# Nanobody replacements against a cystatin-B-like protein

The nanobody covers a surface made mainly of beta strands, bordered by a short piece of helix and several loop residues, on the cystatin-B-like protein of Boleophthalmus pectinirostris.

Target sequence: MGASVTTPHEITPLQFADEEVKTMCYSVKGQVEQKTGQKYDTFEAKSFKTQDLDHGTSYFITVQVGANEHVDMYVIKELSGQLIVQGVQEFKEPQS

Starting nanobody: DVQLVESGGGLVQAGGSLRVSCAASGRTSSIMVVGWFRQAPGKEREFVAAINLIYGRTYYADSVKGRFTISRDSAKNTVYLQMNSLKPEDTAVYYCAALYAGFVMRINYEDDYEYWGQGTQVTVSS

Co-folded model of the target and the binder:
């Protein structure tokens, strides 16, 4: 049995958040808040992409956190079903 | 340690095109984002474009959307900024920068970028 070459699978096209992704998003909100030091009044998954990995599935989730405010959240769902938040990418225009 | 070296700057007429490159060497495997910033004389350095190296997601300042394209060649550890339809206002020193993995990655905030190149001059004449 030859060694498996770890080649990233294609990232899926953008999809609207379904019930599974919305549930995943809610379940990690506290984890995100603890690490960012922010409290989010809104934390609603809007859309996502996935990428299959050897050890699970990577989810790239666009999360609405304010009226005109989104963050892109990177979560790995391990084969066990465990969710590991890897990070949050922010892109906010500076005021003035 | 990571070293970033920009190249490809020069003088170009308005309406022209130029491609600048950012070559990374050293411990490049932990770089999550490569960004381009620019600084015109007498102005603050500003965000131009960035690319997330895991998924290839790209980000652009409004002032360059539709004119500039950021891309990567992972085999060469090089990120490119293709600048089309150049305007005199695009004249600046262009810097590439690397943002390492961290829980919060503020892609358009220069303070979050840990390693910086020396810059390459782009001059757009009228």

Every structure here is predicted, and every outcome comes from comparing computed interfaces, with nothing measured. Residues are numbered sequentially along each chain, not by an antibody scheme. Each step makes one replacement in the incumbent, the best design so far, within the nanobody's binding loops (CDR1, CDR2 and CDR3).

## Step 1: M32V

Q: What does M32V, a shorter side chain in CDR1, do?

A: It is predicted to be neutral and is not kept. Neither version can be placed reliably on the target, so there are no contacts to compare.

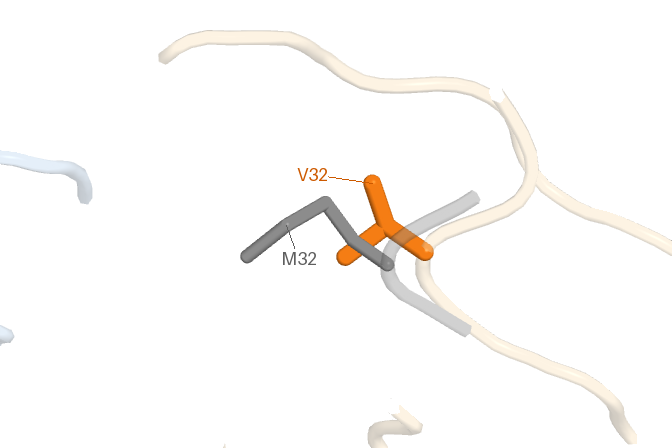
M32V, with no target residue near enough to draw; close-ups show the old side chain in gray, the new in orange and target residues in blue. Only one of the repeated predictions is pictured each time, with dashes for its possible hydrogen bonds; a bond that most other predictions lack is treated as absent in the text.

## Step 2: R106N

Q: How does R106N, which removes a positive charge from CDR3, fare?

A: Predicted binding is essentially unchanged, and the starting design stays. Asn106 grazes the target's Glu90, apparently too lightly to matter.

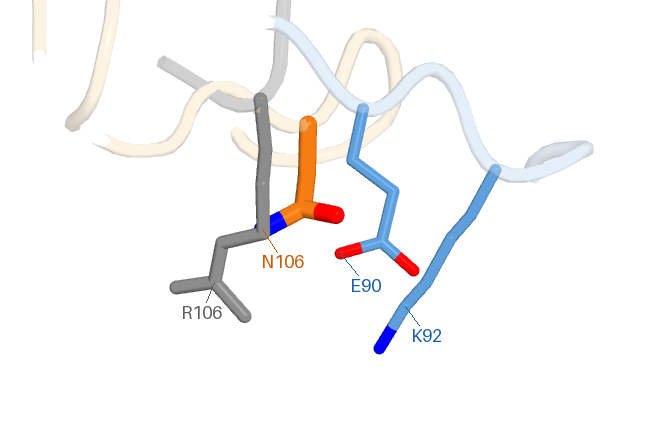
R106N beside target Glu90 and Lys92.

## Step 3: A101L

Q: What follows from A101L, a larger nonpolar side chain in CDR3?

A: It is predicted to boost binding greatly, and this design becomes the incumbent. With Ala101 the nanobody has no dependable placement, whereas Leu101 rests against the target's Tyr74 and Gln86. Leucine probably reaches far enough to cover these strand residues and anchor the loop.

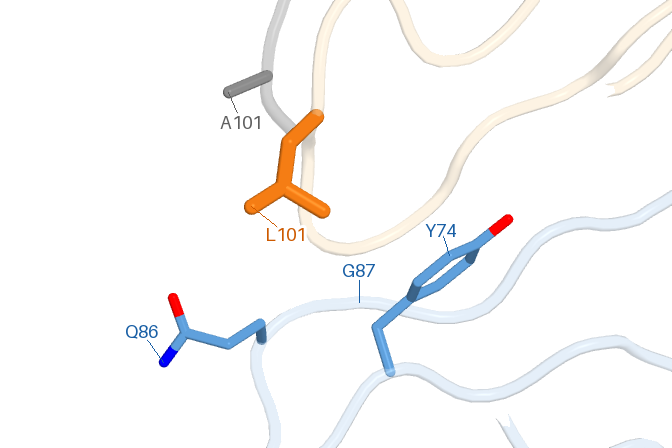
A101L with target Tyr74, Gln86 and Gly87.

## Step 4: M32V

Q: How does M32V behave with Leu101 in place?

A: It ranks about level with the incumbent, so Met32 stays. Either side chain lies against the target's Tyr74, and an added contact between that ring and the nanobody's Tyr55 brings no evident advantage.

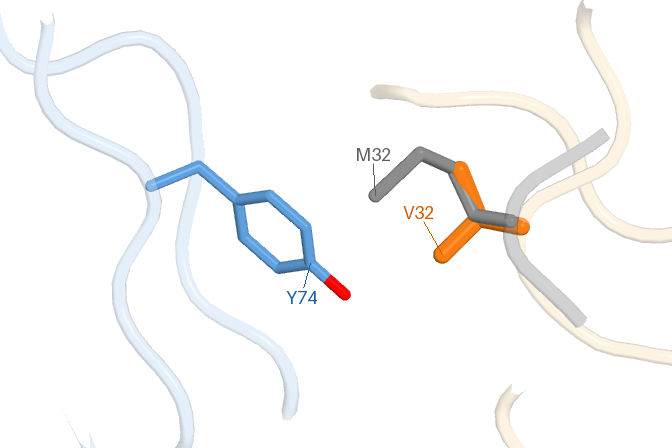
M32V next to target Tyr74.

## Step 5: N108Y

Q: What happens when N108Y puts an aromatic ring in CDR3?

A: It is predicted to be strongly deleterious and is dropped. Asn108 sits against the target's Phe91 and hydrogen-bonds to the backbone of its Lys92. With tyrosine, the placement of the whole nanobody becomes uncertain, suggesting that the ring cannot fit where the small amide does.

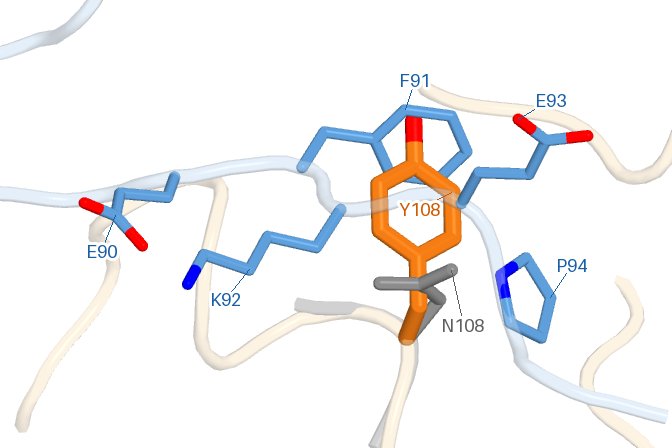
N108Y, overlaid on the earlier design's pose, near target Glu90, Phe91, Lys92, Glu93 and Pro94.

## Step 6: R106Y

Q: What is the effect of R106Y in CDR3?

A: The variant ranks lower, so Arg106 remains. Tyr106 leans on the target's Glu90, which arginine only brushes, but the nanobody's Ile54 leaves target Tyr74 and its Met105 leaves target Gly87. Accommodating the ring may cost more elsewhere than it gains locally.

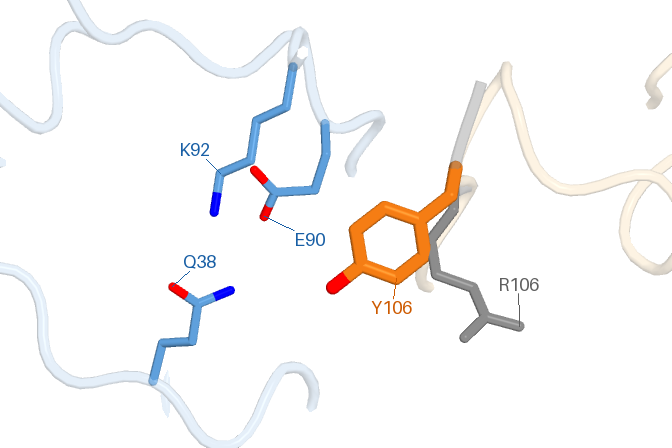
R106Y with target Gln38, Glu90 and Lys92.

## Step 7: F103M

Q: What comes of F103M, which trades a CDR3 ring for a flexible chain?

A: It is predicted to be harmless, though it is not adopted. Like phenylalanine, Met103 contacts the target's Lys35, Val85 and Gln86, and forms a backbone hydrogen bond with its Val88. The nanobody's Ile54 loses touch with target Tyr74, but the ring at 103 seems dispensable.

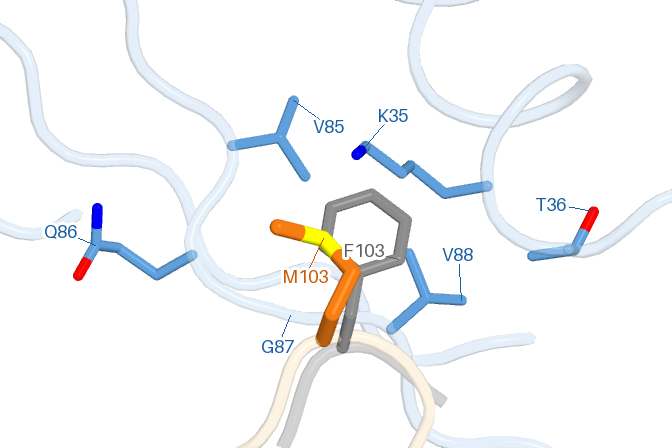
F103M among target Lys35, Val85, Gln86 and Val88.

## Step 8: N108K

Q: How does N108K, a long, positive side chain in CDR3, compare?

A: Predicted binding is reduced, and Asn108 is retained. Lys108 finds no lasting partner, giving up asparagine's hold on target Phe91 and the Lys92 backbone. The nanobody's Ile54 also parts from target Tyr74. Lysine can donate hydrogen bonds too, so asparagine's length and shape probably matter.

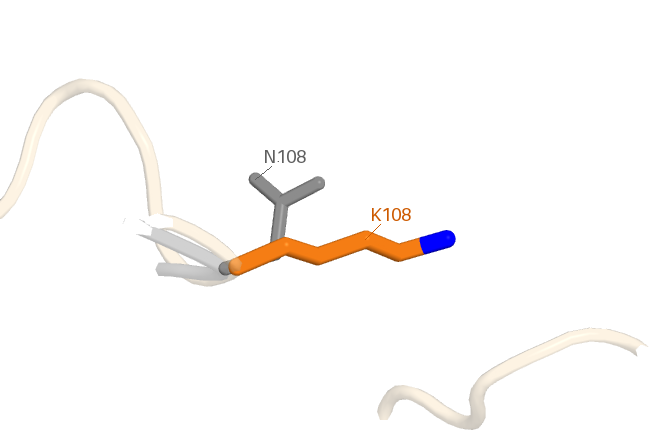
N108K, with the old nanobody overlaid on the new pose and no target residue near enough to draw.

## Step 9: F103A

Q: What does trimming a CDR3 side chain with F103A do?

A: It is predicted to diminish binding and is set aside. Ala103 keeps the backbone bond to target Val88 but no longer reaches Lys35, Val85 or Gln86. Other contacts shift, with the nanobody's Met32 moving from target Tyr74 to Phe60 and Gln89, and its Asn52 losing a hydrogen bond to Tyr74. The backbone bond alone seems insufficient at 103.

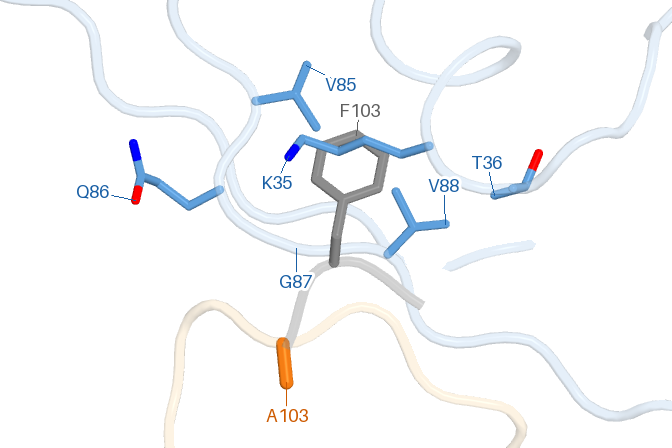
F103A among target Lys35, Val85, Gln86 and Val88.

## Step 10: R57T

Q: Where does R57T, in CDR2, leave the design?

A: It ranks lower, and the incumbent stands. Arg57 forms a salt bridge with the target's Asp72 and a hydrogen bond with its Thr62. Short, uncharged Thr57 only skims target Lys49 and Phe60, and the nanobody's Tyr55 loses its bond to the backbone of target Ile61. The missing charge pair is a likely cause.

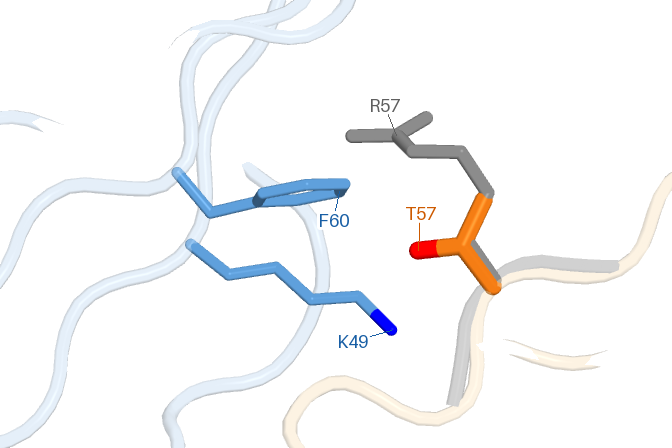
R57T, with the old nanobody overlaid on the new pose, near target Lys49 and Phe60.

## Step 11: L101R

Q: What if L101R brings a charge into CDR3?

A: The replacement is predicted to be harmful and is not kept. Arg101 holds no consistent contact, whereas leucine covers target Tyr74 and Gln86. Despite some gains elsewhere, the nanobody's Ile54 separates from target Ile11, Lys49 and Phe60. This patch appears to prefer a nonpolar partner.

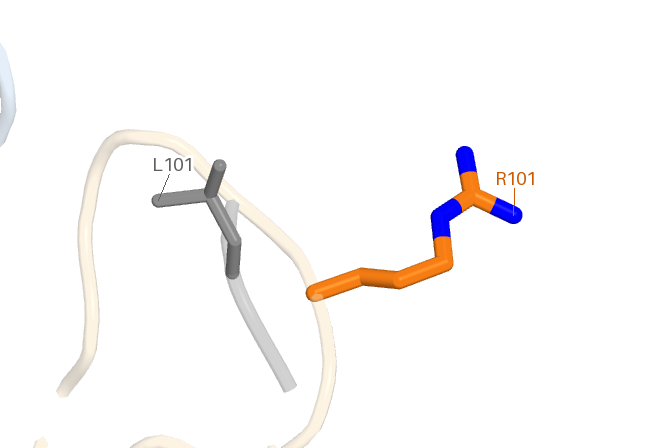
L101R, with the old nanobody overlaid on the new pose and no target residue near enough to draw.

## Step 12: L101V

Q: How does L101V, still nonpolar but shorter, perform?

A: Predicted binding is reduced, so leucine stays. Val101 meets target Tyr74 but misses Gln86, while the nanobody's Met32, Asn52 and Ile54 all lose contact with Tyr74. Reach seems to matter as well as hydrophobicity.

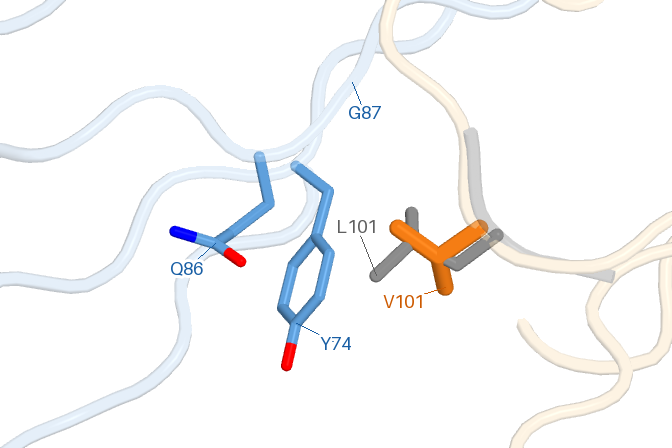
L101V with target Tyr74, Gln86 and Gly87.

## Step 13: L101P

Q: What about L101P, which constrains the CDR3 backbone?

A: It is predicted to be deleterious and is discarded. Pro101 maintains none of leucine's contacts, and the nanobody's Asn52 and Arg57 lose their hydrogen bonds to target Tyr74 and Thr62, respectively. Proline may be too compact and may also reshape the loop.

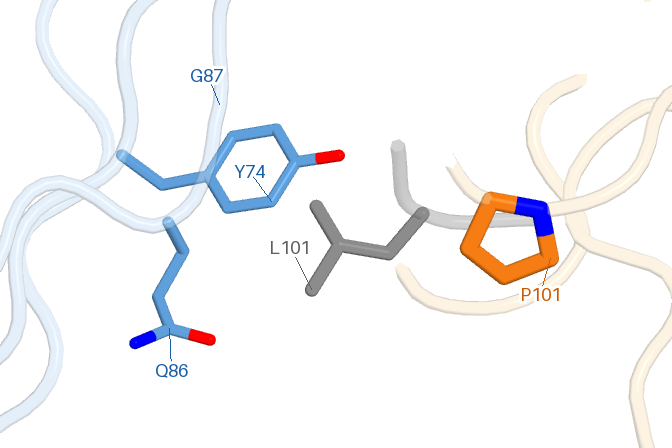
L101P with target Tyr74, Gln86 and Gly87.

## Step 14: F103E

Q: What results from F103E, a negative charge in CDR3?

A: Predicted binding is improved, making this the new incumbent. Glu103 exchanges phenylalanine's packing against target Lys35, Val85 and Gln86 for a salt bridge with Lys35, on the helix, and keeps the backbone bond to target Val88. The nanobody's Val104 now meets Lys35 too. Pairing with the lysine's charge is plausibly worth more than simply lying against it.

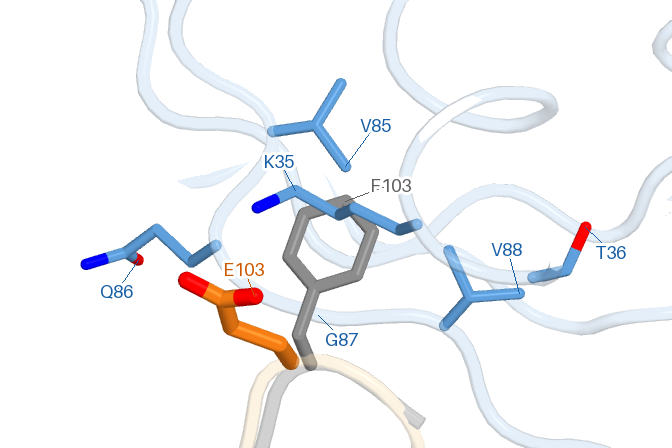
F103E among target Lys35, Thr36, Val85, Gln86 and Val88.

## Step 15: Y55L

Q: How does the design respond to Y55L in CDR2?

A: The replacement is predicted to be beneficial and is carried forward. Leu55 fits against target Lys49, Phe60 and Asp72, as tyrosine does, but lacks its hydrogen bonds to the backbone of Phe60 and Ile61. The nanobody's Arg57 also loses its bond to target Thr62. These contacts do not explain the gain.

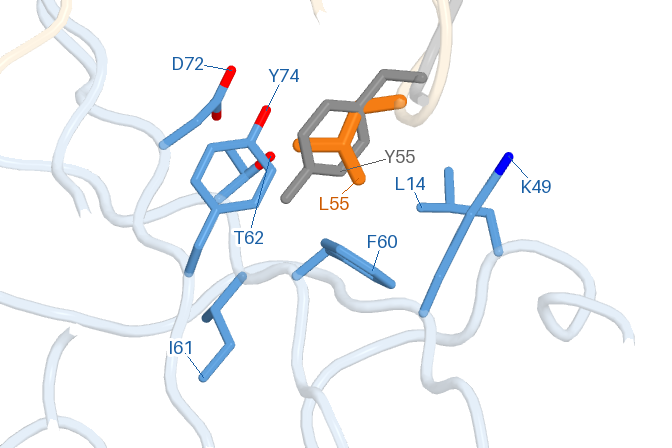
Y55L with target Lys49, Phe60, Ile61, Thr62 and Asp72.

## Step 16: Y59A

Q: What does removing a CDR2 ring with Y59A do?

A: The variant ranks higher and takes over as incumbent. Ala59 still touches target Phe91, without tyrosine's hydrogen bonds to Asp72 and Gln89. Meanwhile the nanobody's Arg57 settles against target Asp72, and its Tyr109 against target Lys92. Less bulk may let other side chains sit closer.

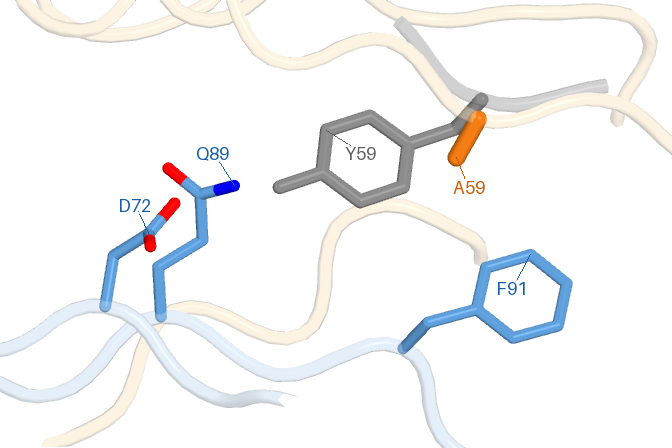
Y59A with target Asp72, Gln89 and Phe91.

## Step 17: Y109D

Q: What is the outcome of Y109D, an acidic replacement in CDR3?

A: It is predicted to be neutral, and Tyr109 stays. Tyrosine lies along the target's Lys92, whereas Asp109 scarcely reaches it and forms no salt bridge. A nearby opposite charge does not guarantee a pairing.

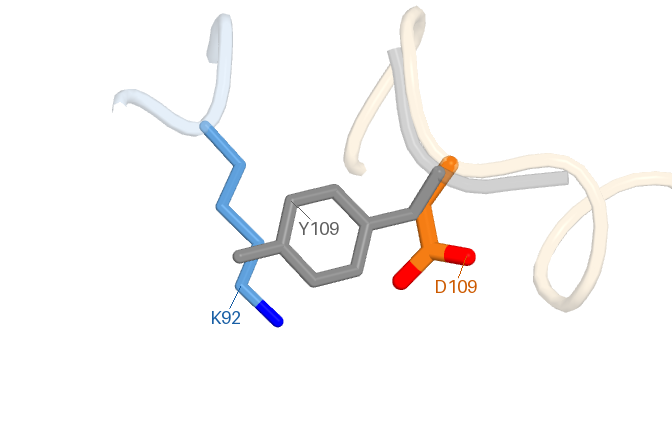
Y109D beside target Lys92.

## Step 18: M32V

Q: How does M32V in CDR1 fare alongside the altered CDR2 and CDR3?

A: Predicted binding is again about the same, so Met32 is kept. Both side chains contact target Tyr74, which seems to accept either.

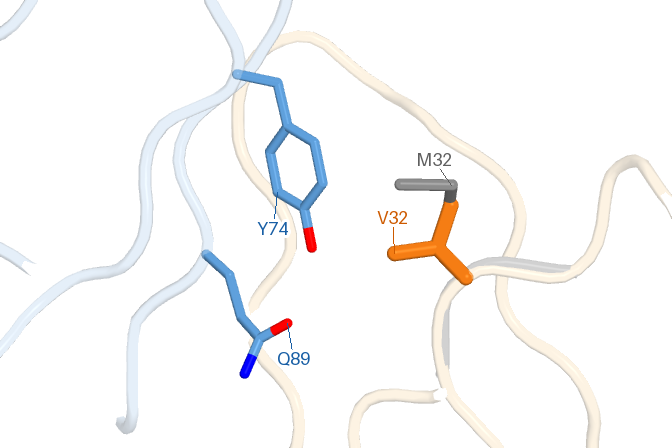
M32V near target Tyr74 and Gln89.

## What this target wants from a binder

The best design overall carries Y55L/Y59A/A101L/F103E. It ranks far higher than the start, and its interface is predicted with confidence.

Final nanobody: DVQLVESGGGLVQAGGSLRVSCAASGRTSSIMVVGWFRQAPGKEREFVAAINLILGRTAYADSVKGRFTISRDSAKNTVYLQMNSLKPEDTAVYYCAALYLGEVMRINYEDDYEYWGQGTQVTVSS

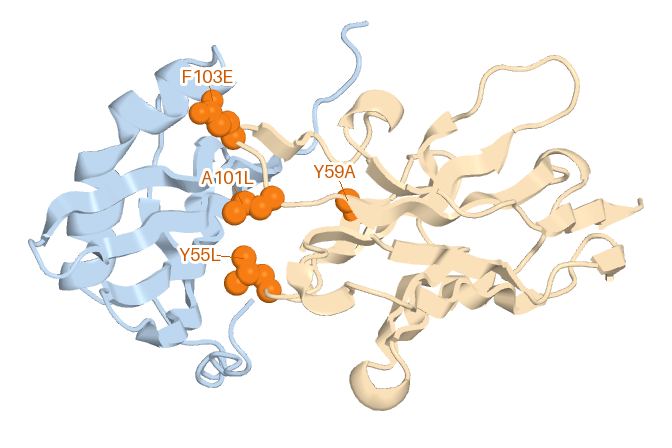
The whole final complex, with the target in pale blue, the nanobody in pale orange and side chains that differ from the start as orange spheres.

The predictions favor a CDR3 that runs along a target strand, with the backbones of Glu103, Met105 and Ile107 bonding to the stretch from target Val88 to Glu90. Around this pairing they favor nonpolar leucine at 101 to cover target Tyr74 and Gln86, glutamate at 103 to pair with target Lys35, and compact, polar asparagine at 108 for target Phe91 and the Lys92 backbone.

In CDR2, they favor arginine at 57 opposite target Asp72, leucine at 55 against target Lys49 and Phe60, and a small side chain at 59 beside target Phe91. The nanobody's Phe47, Asn52 and Ile54 also contribute contacts, though no step varies them. Position 32 accepts methionine or valine, and 109 accepts tyrosine or aspartate.

The predictions argue against alanine, valine, proline or arginine at 101, alanine at 103, tyrosine at 106, tyrosine or lysine at 108, and threonine at 57. They also caution against preserving every hydrogen bond, since at 55 and 59 smaller nonpolar side chains rank above hydrogen-bonding tyrosines.